Side-chain swaps in a minibinder against a DUF1798 protein

The site on this DUF1798 family protein from Planococcaceae mixes two kinds of chemistry. Aromatic rings offer surface to bury, but they lie among glutamines and charged side chains that are costly to strip of water. A binder has to cover the rings while accommodating their polar neighbours. All structures and binding changes here are computed predictions, not experimental observations.

Target: MTVRELSSTLYDECGKCLDRFYEMRELDAVADFYEDVKPYADIWHGKINEWQKESLLYIQQERPKYVHKPQIDTAAEGMTQFFVQSFYKETSKKRFIQTIQAAQYTLQTFIMAIDEKSKKHD

Starting binder, 68 residues: MARRERDLSEEIERAFDIILQQVARALIDGSLTDEAREQLERIREEFKGHPEARAAIDQLIDFALRFQ

Co-folded model of the target and the binder:
């Protein structure tokens, strides 16, 4: 996957994390760590790690104006945490939502920066 | 009353924030620091008498503590 495709995929999954959290609270549901959470985390932590690596390589090469290493690292760390947190109704709502919104903002800004560079290469 | 239930709810939320942070790190790193192990053991002991939260807390902490 390209770094743009990875960024878009993670952006969509951030939205699903928010939906899942509200669903768990609405249904008063109990997650099964081994059946549901761990298999999910194994897949998505892998994608977050790939995205982080590819994004840092992209930034090193293309030097986009508004996206730098600290934002990538912060978004990766946040997603590593809140993807798992999304299964648990006991998660602190305010911090969870704020962290998701921050990660989505970084992902959106990065996608826009990638698209801008693509236009300039035309 | 309502305030006492809210205080317990906030304690549970803080515990889950810490536990899930360490679970996520254990999933990626395959290990925990000694400080993290001590923190998780303290949380397990704190919630020993809280049946509504205990099962989920025990499952998560048991997983996290499998790592060195």
């Amino acid at each position: 996957m390209t770094v743009r495709e990875l960024s878009s995929t993670l952006y969509d999954e951030c939205g699903k994390c928010l939906d899942r959290f509200y669903e768990m609270r609405e249904l008063d549901a109990v997650a099964d760590f081994y059946e549901d959470v761990k298999p999910y985390a194994d897949i998505w932590h892998g994608k977050i790690n790939e995205w982080q690596k590819e994004s840092l390589l992209y930034i090193q090469q293309e030097r986009p104006k508004y996206v730098h290493k600290p934002q990538i690292d912060t978004a990766a760390e946040g997603m590593t945490q809140f993807f798992v947190q999304s299964f648990y109704k006991e998660t602190s709502k305010k911090r969870f939502i704020q962290t998701i919104q921050a990660a989505q903002y970084t992902l959106q800004t990065f996608i826009m920066a990638i698209d801008e560079k693509s236009k300039k290469h035309d | 009353m309502a305030r006492r239930e809210r205080d317990l709810s906030e304690e549970i939320e803080r515990a889950f924030d810490i536990i899930l942070q360490q679970v996520a790190r254990a999933l990626i790193d395959g290990s925990l620091t000694d400080e993290a192990r001590e923190q998780l053991e303290r949380i397990r002991e704190e919630f020993k008498g809280h049946p509504e939260a205990r099962a989920a807390i025990d499952q998560l902490i048991d997983f996290a503590l499998r790592f060195q």

The binder meets the target with helices 1 and 3. Every swap is in the binder, and each variant is built on the best design so far, initially the starting one.

L60→K changes a helix 3 leucine that rests against target F33 and Y88. The binder with this swap is predicted to be a far weaker hit than the starting design. No reliable bound structure emerges, but the likely cost is a charge placed between two rings that had a hydrophobic partner. L60 stays.

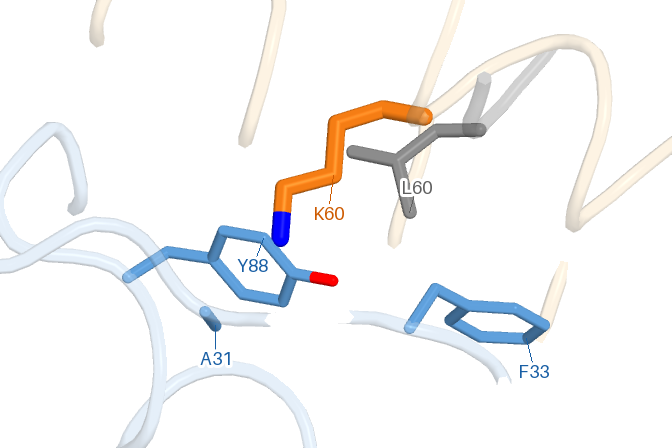
L60→K laid onto the earlier pose, with the old side chain gray, the new one orange and target A31, F33 and Y88 blue. Throughout, dashed lines are the polar contacts of just the one model drawn; the text counts only contacts that most of the models share.

I12→L/A24→L/I28→A/F63→L alters both contact helices. I12 touches target E90, A24 target T80 and Q81, I28 target H45 and T80, and F63 target F33, Y34 and K38. Compared with the best design so far, this binder shows a large predicted loss of affinity. L24 reaches target H45 and V84, but L12 and A28 have no lasting partners, and L63 keeps only target F33. Thinner packing across the site probably outweighs what L24 adds.

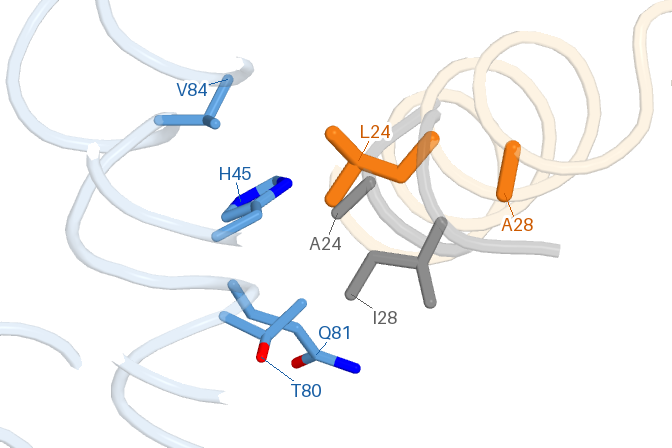
A24→L and I28→A beside target H45, T80, Q81 and V84.

F16→Y/D17→I/L20→F/F63→D again replaces F63, along with three helix 1 residues. F16 lies against target Y88 and E90, D17 forms a salt bridge with target R95, and L20 touches target Q85 and Y88. The variant's predicted engagement with the target fades sharply. Its placement is uncertain, though aspartate seems a poor substitute for a ring beside target F33 and Y34.

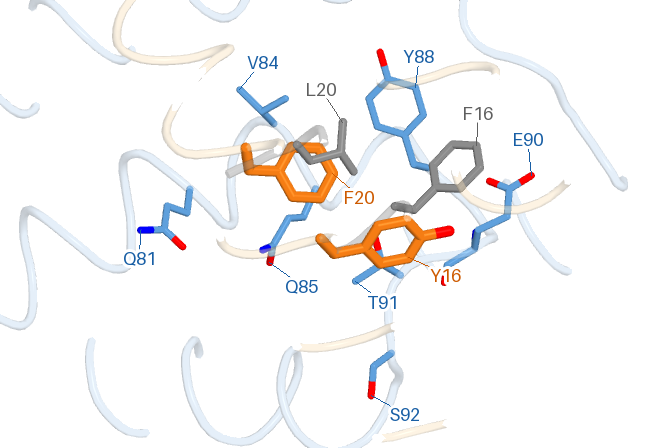
L20→F and F16→Y near target Q85, Y88 and E90.

F16→V/Q21→K/I28→V/R66→D shortens F16 and I28 and replaces Q21, which touches target Q81, and R66, which hydrogen-bonds to target Y34. Set against the best design so far, its computed binding is inferior. K21 and D66 keep those partners, but V16 loses target Y88 and V28 loses target T80. Binder Q59 and L60 also leave target F33, although binder F67 reaches it. Reduced cover of the aromatic patch may explain the loss.

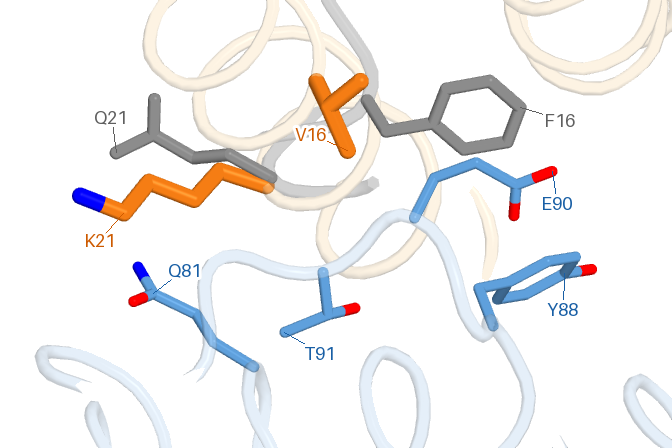
F16→V and Q21→K with target Q81, Y88, E90 and T91.

F16→I/V23→A/A24→L/F63→H changes two neighbours of target F33, binder V23 and F63, together with F16 beside target Y88 and A24 beside target T80. Given these swaps, predicted binding drops steeply. The model cannot place the binder with confidence. A shorter alanine and a more polar histidine plausibly leave target F33 poorly covered.

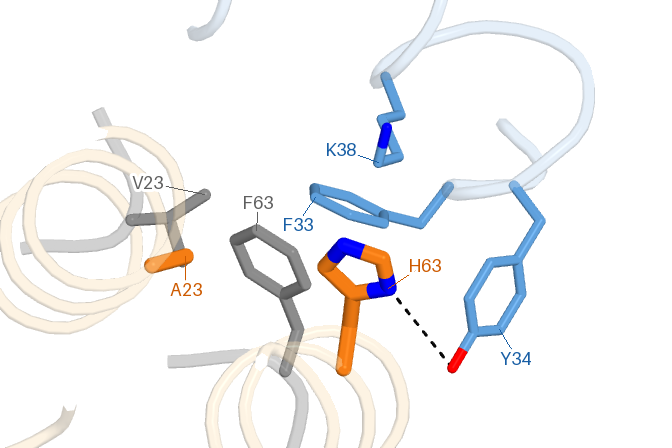
F63→H and V23→A near target F33, Y34 and K38.

F16→Q/D17→Y/R25→Q/L27→M stays within helix 1. F16 and D17 face target Y88 and R95 respectively, R25 grazes target E77, and L27 lies against target F33, K38 and H45. This binder is predicted to be a much weaker hit than the best design so far. With no dependable structure, losing both the F16 ring and the salt bridge is only a candidate explanation.

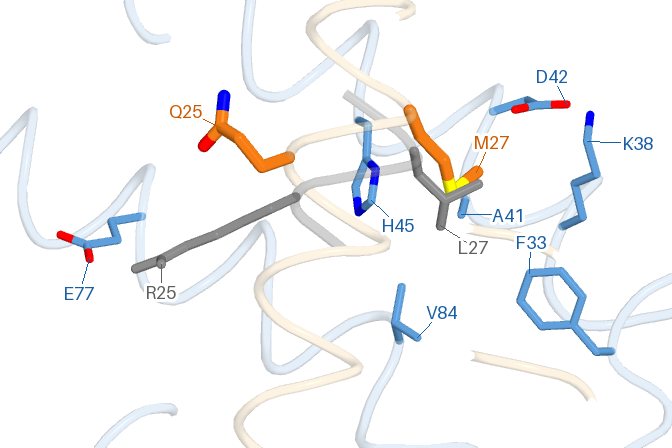
L27→M and R25→Q with target F33, K38, H45 and E77.

F16→D/D17→L/L60→R/R66→W replaces F16 and L60, both in contact with target Y88, and the polar partners of target R95 and Y34. Relative to the best design so far, it shows a large loss of modelled affinity. The binding geometry is unresolved. Charges at the aromatic patch are a likely burden, as lysine alone at position 60 suggests.

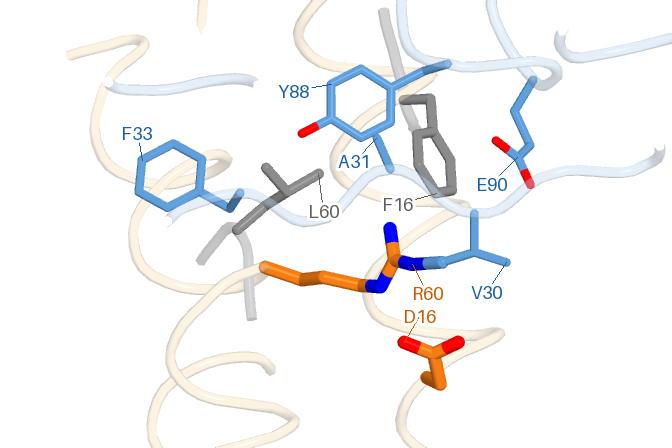
L60→R and F16→D beside target V30, F33, Y88 and E90.

I12→T/L20→Y/R25→E/F63→Y adds hydroxyls at positions facing target E90, Q85 and F33, and reverses the charge near target E77. Engagement with the target is expected to fade greatly, and no trustworthy complex results. Tyrosine may be too bulky at position 20, and E25 may repel target E77. The starting design remains the best so far.

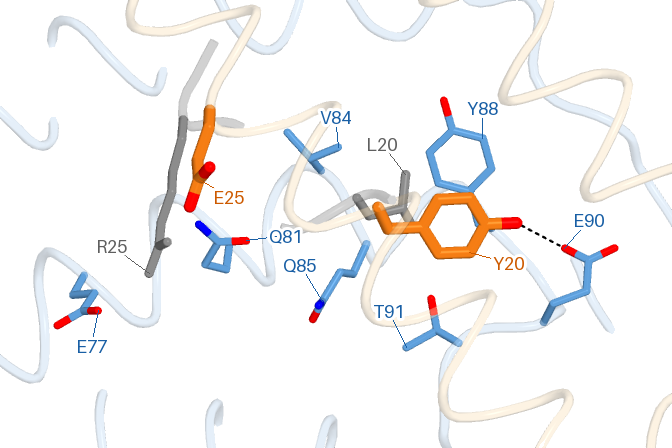
L20→Y and R25→E near target E77, Q81, Q85 and Y88.

A56→Q lengthens a helix 3 residue that has no persistent contact with the target. Set against the best design so far, the variant's predicted binding is superior. Q56 reaches target Y88, and binder D17 gains a hydrogen bond to target S92, while binder L27 and Q59 lose contact with target F33. Glutamine probably spans a gap that alanine cannot, with a polar tip suited to the edge of the patch. The swap is carried forward.

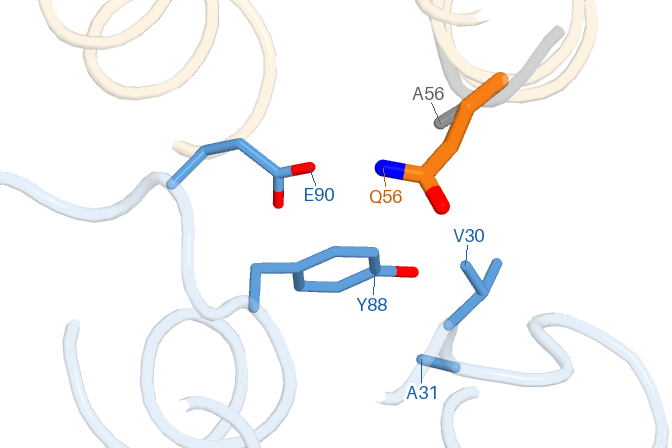
A56→Q beside target V30, A31, Y88 and E90.

Q21→T/A24→T/I28→V/R42→A changes the helix 1 stretch facing target H45, T80 and Q81, plus a helix 2 arginine outside the interface. Computed binding rises. T24 retains alanine's contacts and adds a hydrogen bond to target Q81, which also bonds to the backbone of binder L20. T21 and V28 only brush the target, and binder D17 loses its hold on target S92. Satisfying the target's Q81 amide is a plausible source of the gain, though no swap is isolated. All four are kept.

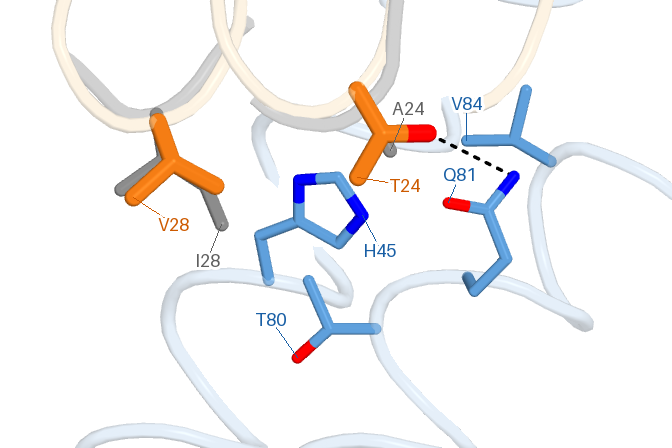
A24→T and I28→V with target H45, T80, Q81 and V84.

A2→S/E11→A/D29→E/A53→V changes two loop residues and two in helix 1, none in steady contact with the target. This binder is predicted to be a stronger hit than the best design so far. The new residues also stay out of the interface. Binder Q56 gains a hydrogen bond to target E90, so the effect may be indirect, but the contacts do not show how it arises. These swaps are carried forward too.

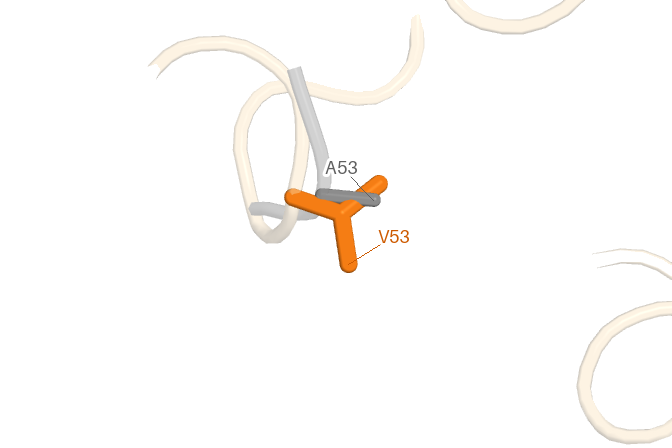
A53→V, with no target residue close enough to be drawn.

F16→R/T24→Y/Q56→F/L60→K replaces three residues around target Y88 and the threonine bonded to target Q81. Compared with the best design so far, the binder shows a severe loss of predicted affinity. Its position on the target is doubtful. K60 is already costly alone, and the hydrogen bonds from T24 and Q56 are probably forfeited as well.

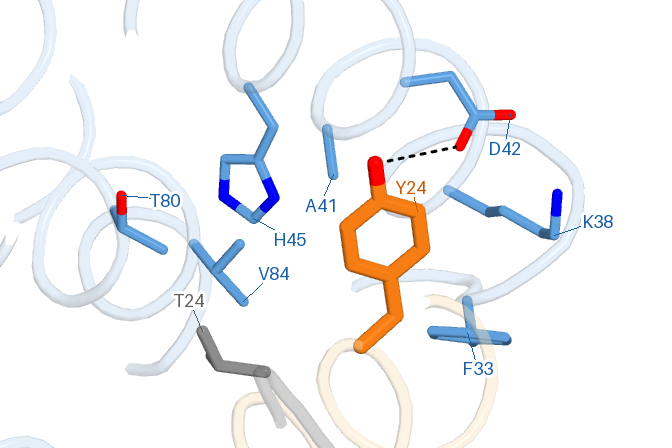
T24→Y with target F33, K38, H45, T80 and V84.

I12→M/F16→S/T24→I/V28→I affects the helix 1 contacts with target E90, Y88, Q81 and H45. The variant's modelled engagement fades greatly. M12 leaves the target and S16 only skims target E90. I24 touches target Q81 and V84, and I28 moves to target T80, but the hydrogen bonds to target Q81 disappear. New packing by binder L27 against target A41 and V84 apparently cannot offset these losses.

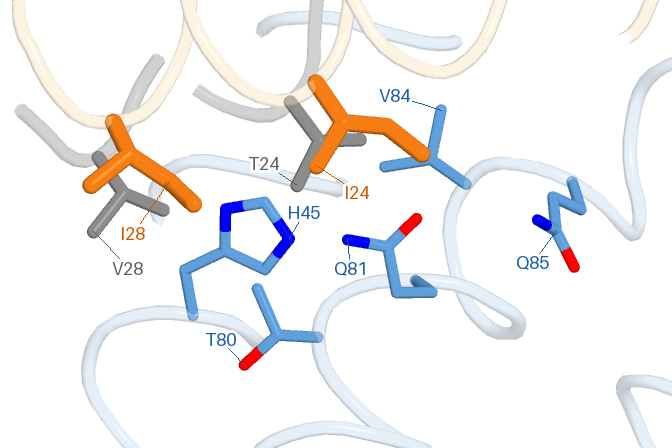
T24→I and V28→I near target H45, T80, Q81 and V84.

E13→L/F16→Y/L60→F/R66→S enlarges F16 and L60 beside target Y88. It also replaces E13, which lightly touches target E90 and S92, and R66, the partner of target Y34. Set against the best design so far, its predicted binding is far inferior. No convincing arrangement is found. The larger side chains may crowd the aromatic patch, but their effect cannot be separated from the rest.

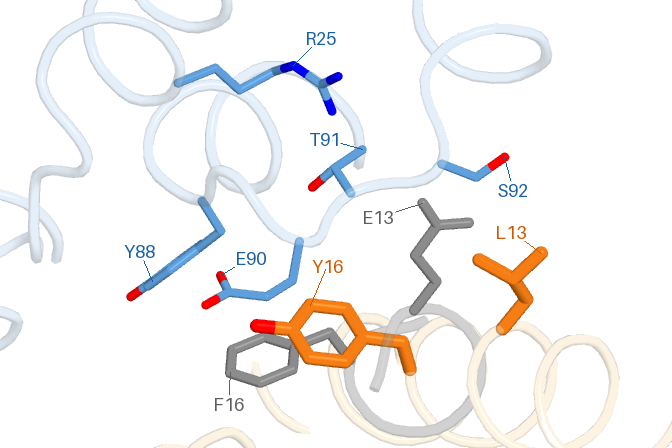
F16→Y and E13→L beside target Y88, E90, T91 and S92.

E13→H/F16→H/D17→Y/F63→L replaces both interface phenylalanines, which cover target Y88 and F33, and two marginal acids, E13 near target E90 and D17, now just grazing target Q85. Computed binding drops sharply, and the complex is too uncertain to read contacts from. Lost hydrophobic surface at positions 16 and 63 is a reasonable suspect.

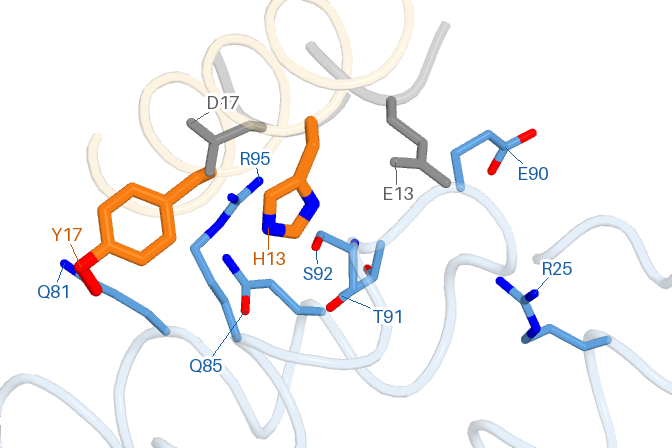
D17→Y and E13→H near target Q85, E90, S92 and R95.

T21→R/H50→E/E52→R/R66→Q changes T21 at the fringe of target Q81, two loop residues without target partners, and R66, bonded to target Y34. This binder is predicted to be a hit comparable to the best design so far. Q66 preserves the hydrogen bond, suggesting that it needs no positive charge. R21 sits near the like charge of target R95, with no evident net penalty. The swaps are not adopted.

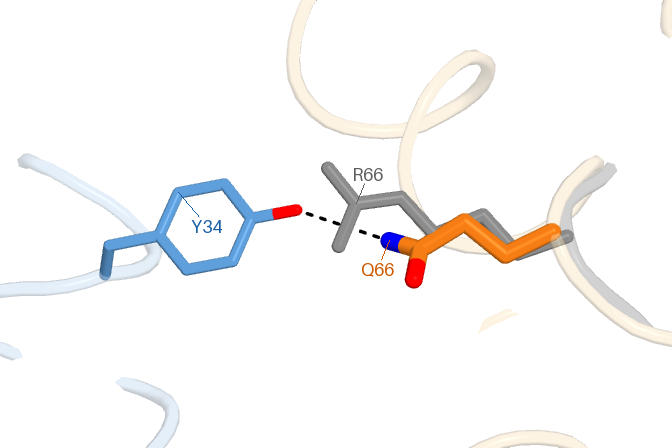
R66→Q beside target Y34.

I12→W/F16→L/D17→A/R66→E changes I12 and F16, both against target E90, D17 near target Q85, and R66 at target Y34. Compared with the best design so far, the binder shows a large loss of computed affinity. It shifts on the target, with W12 covering target Y88 and E90 and L16 moving to target Q85. Binder L20 loses target Q85 and Y88 and its backbone bond to target Q81, while E66 makes no bond to target Y34. The bulky tryptophan may pull helix 1 out of register, at a cost that a new salt bridge from binder E13 to target R95 does not repay.

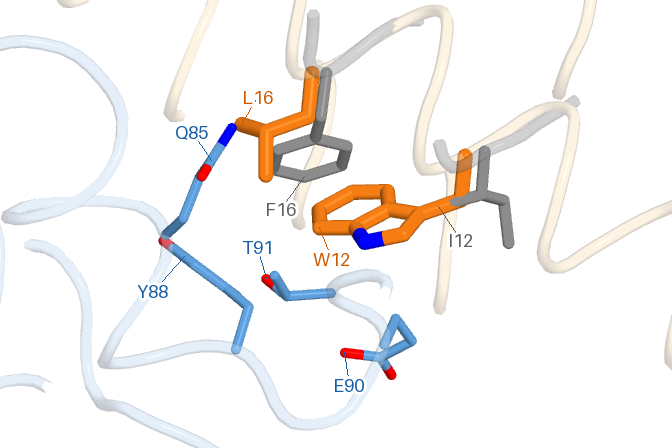
F16→L and I12→W with target Q85, Y88, E90 and T91, the old binder laid onto the new pose.

The best design overall carries A2→S/E11→A/Q21→T/A24→T/I28→V/D29→E/R42→A/A53→V/A56→Q. It is predicted to bind far better than the start, and its interface is modelled with confidence.

Final binder: MSRRERDLSEAIERAFDIILTQVTRALVEGSLTDEAREQLEAIREEFKGHPEVRAQIDQLIDFALRFQ

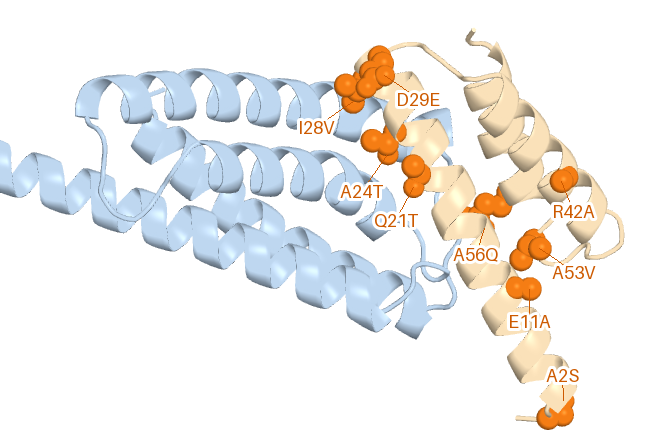
The whole final complex, with the target pale blue, the binder pale orange and side chains that differ from the start as orange spheres.

The predictions favor a hydrophobic cover over the target's aromatic rings. Binder F16, L20 and L60 surround target Y88, while V23, L27, L60 and F63 surround target F33. Binder I12 and V28 extend the cover to target E90 and H45. Every variant that replaces F16, L20 or F63 fares worse, although each carries other swaps too. Only at position 60 is the cost of a charge shown on its own.

Around this core, the predictions favor polar side chains that reach a partner: glutamine at 56 for target Y88 and E90, threonine at 24 for target Q81, and arginine or glutamine at 66 for target Y34. Binder Q59, never varied, bonds to the backbone of target F33. The starting salt bridge to target R95 is absent from the final interface and appears dispensable. The changes to avoid, on these predictions, are charges within the hydrophobic cover, smaller or more polar replacements for its phenylalanines, and larger rings at positions 12, 20, 24 and 60.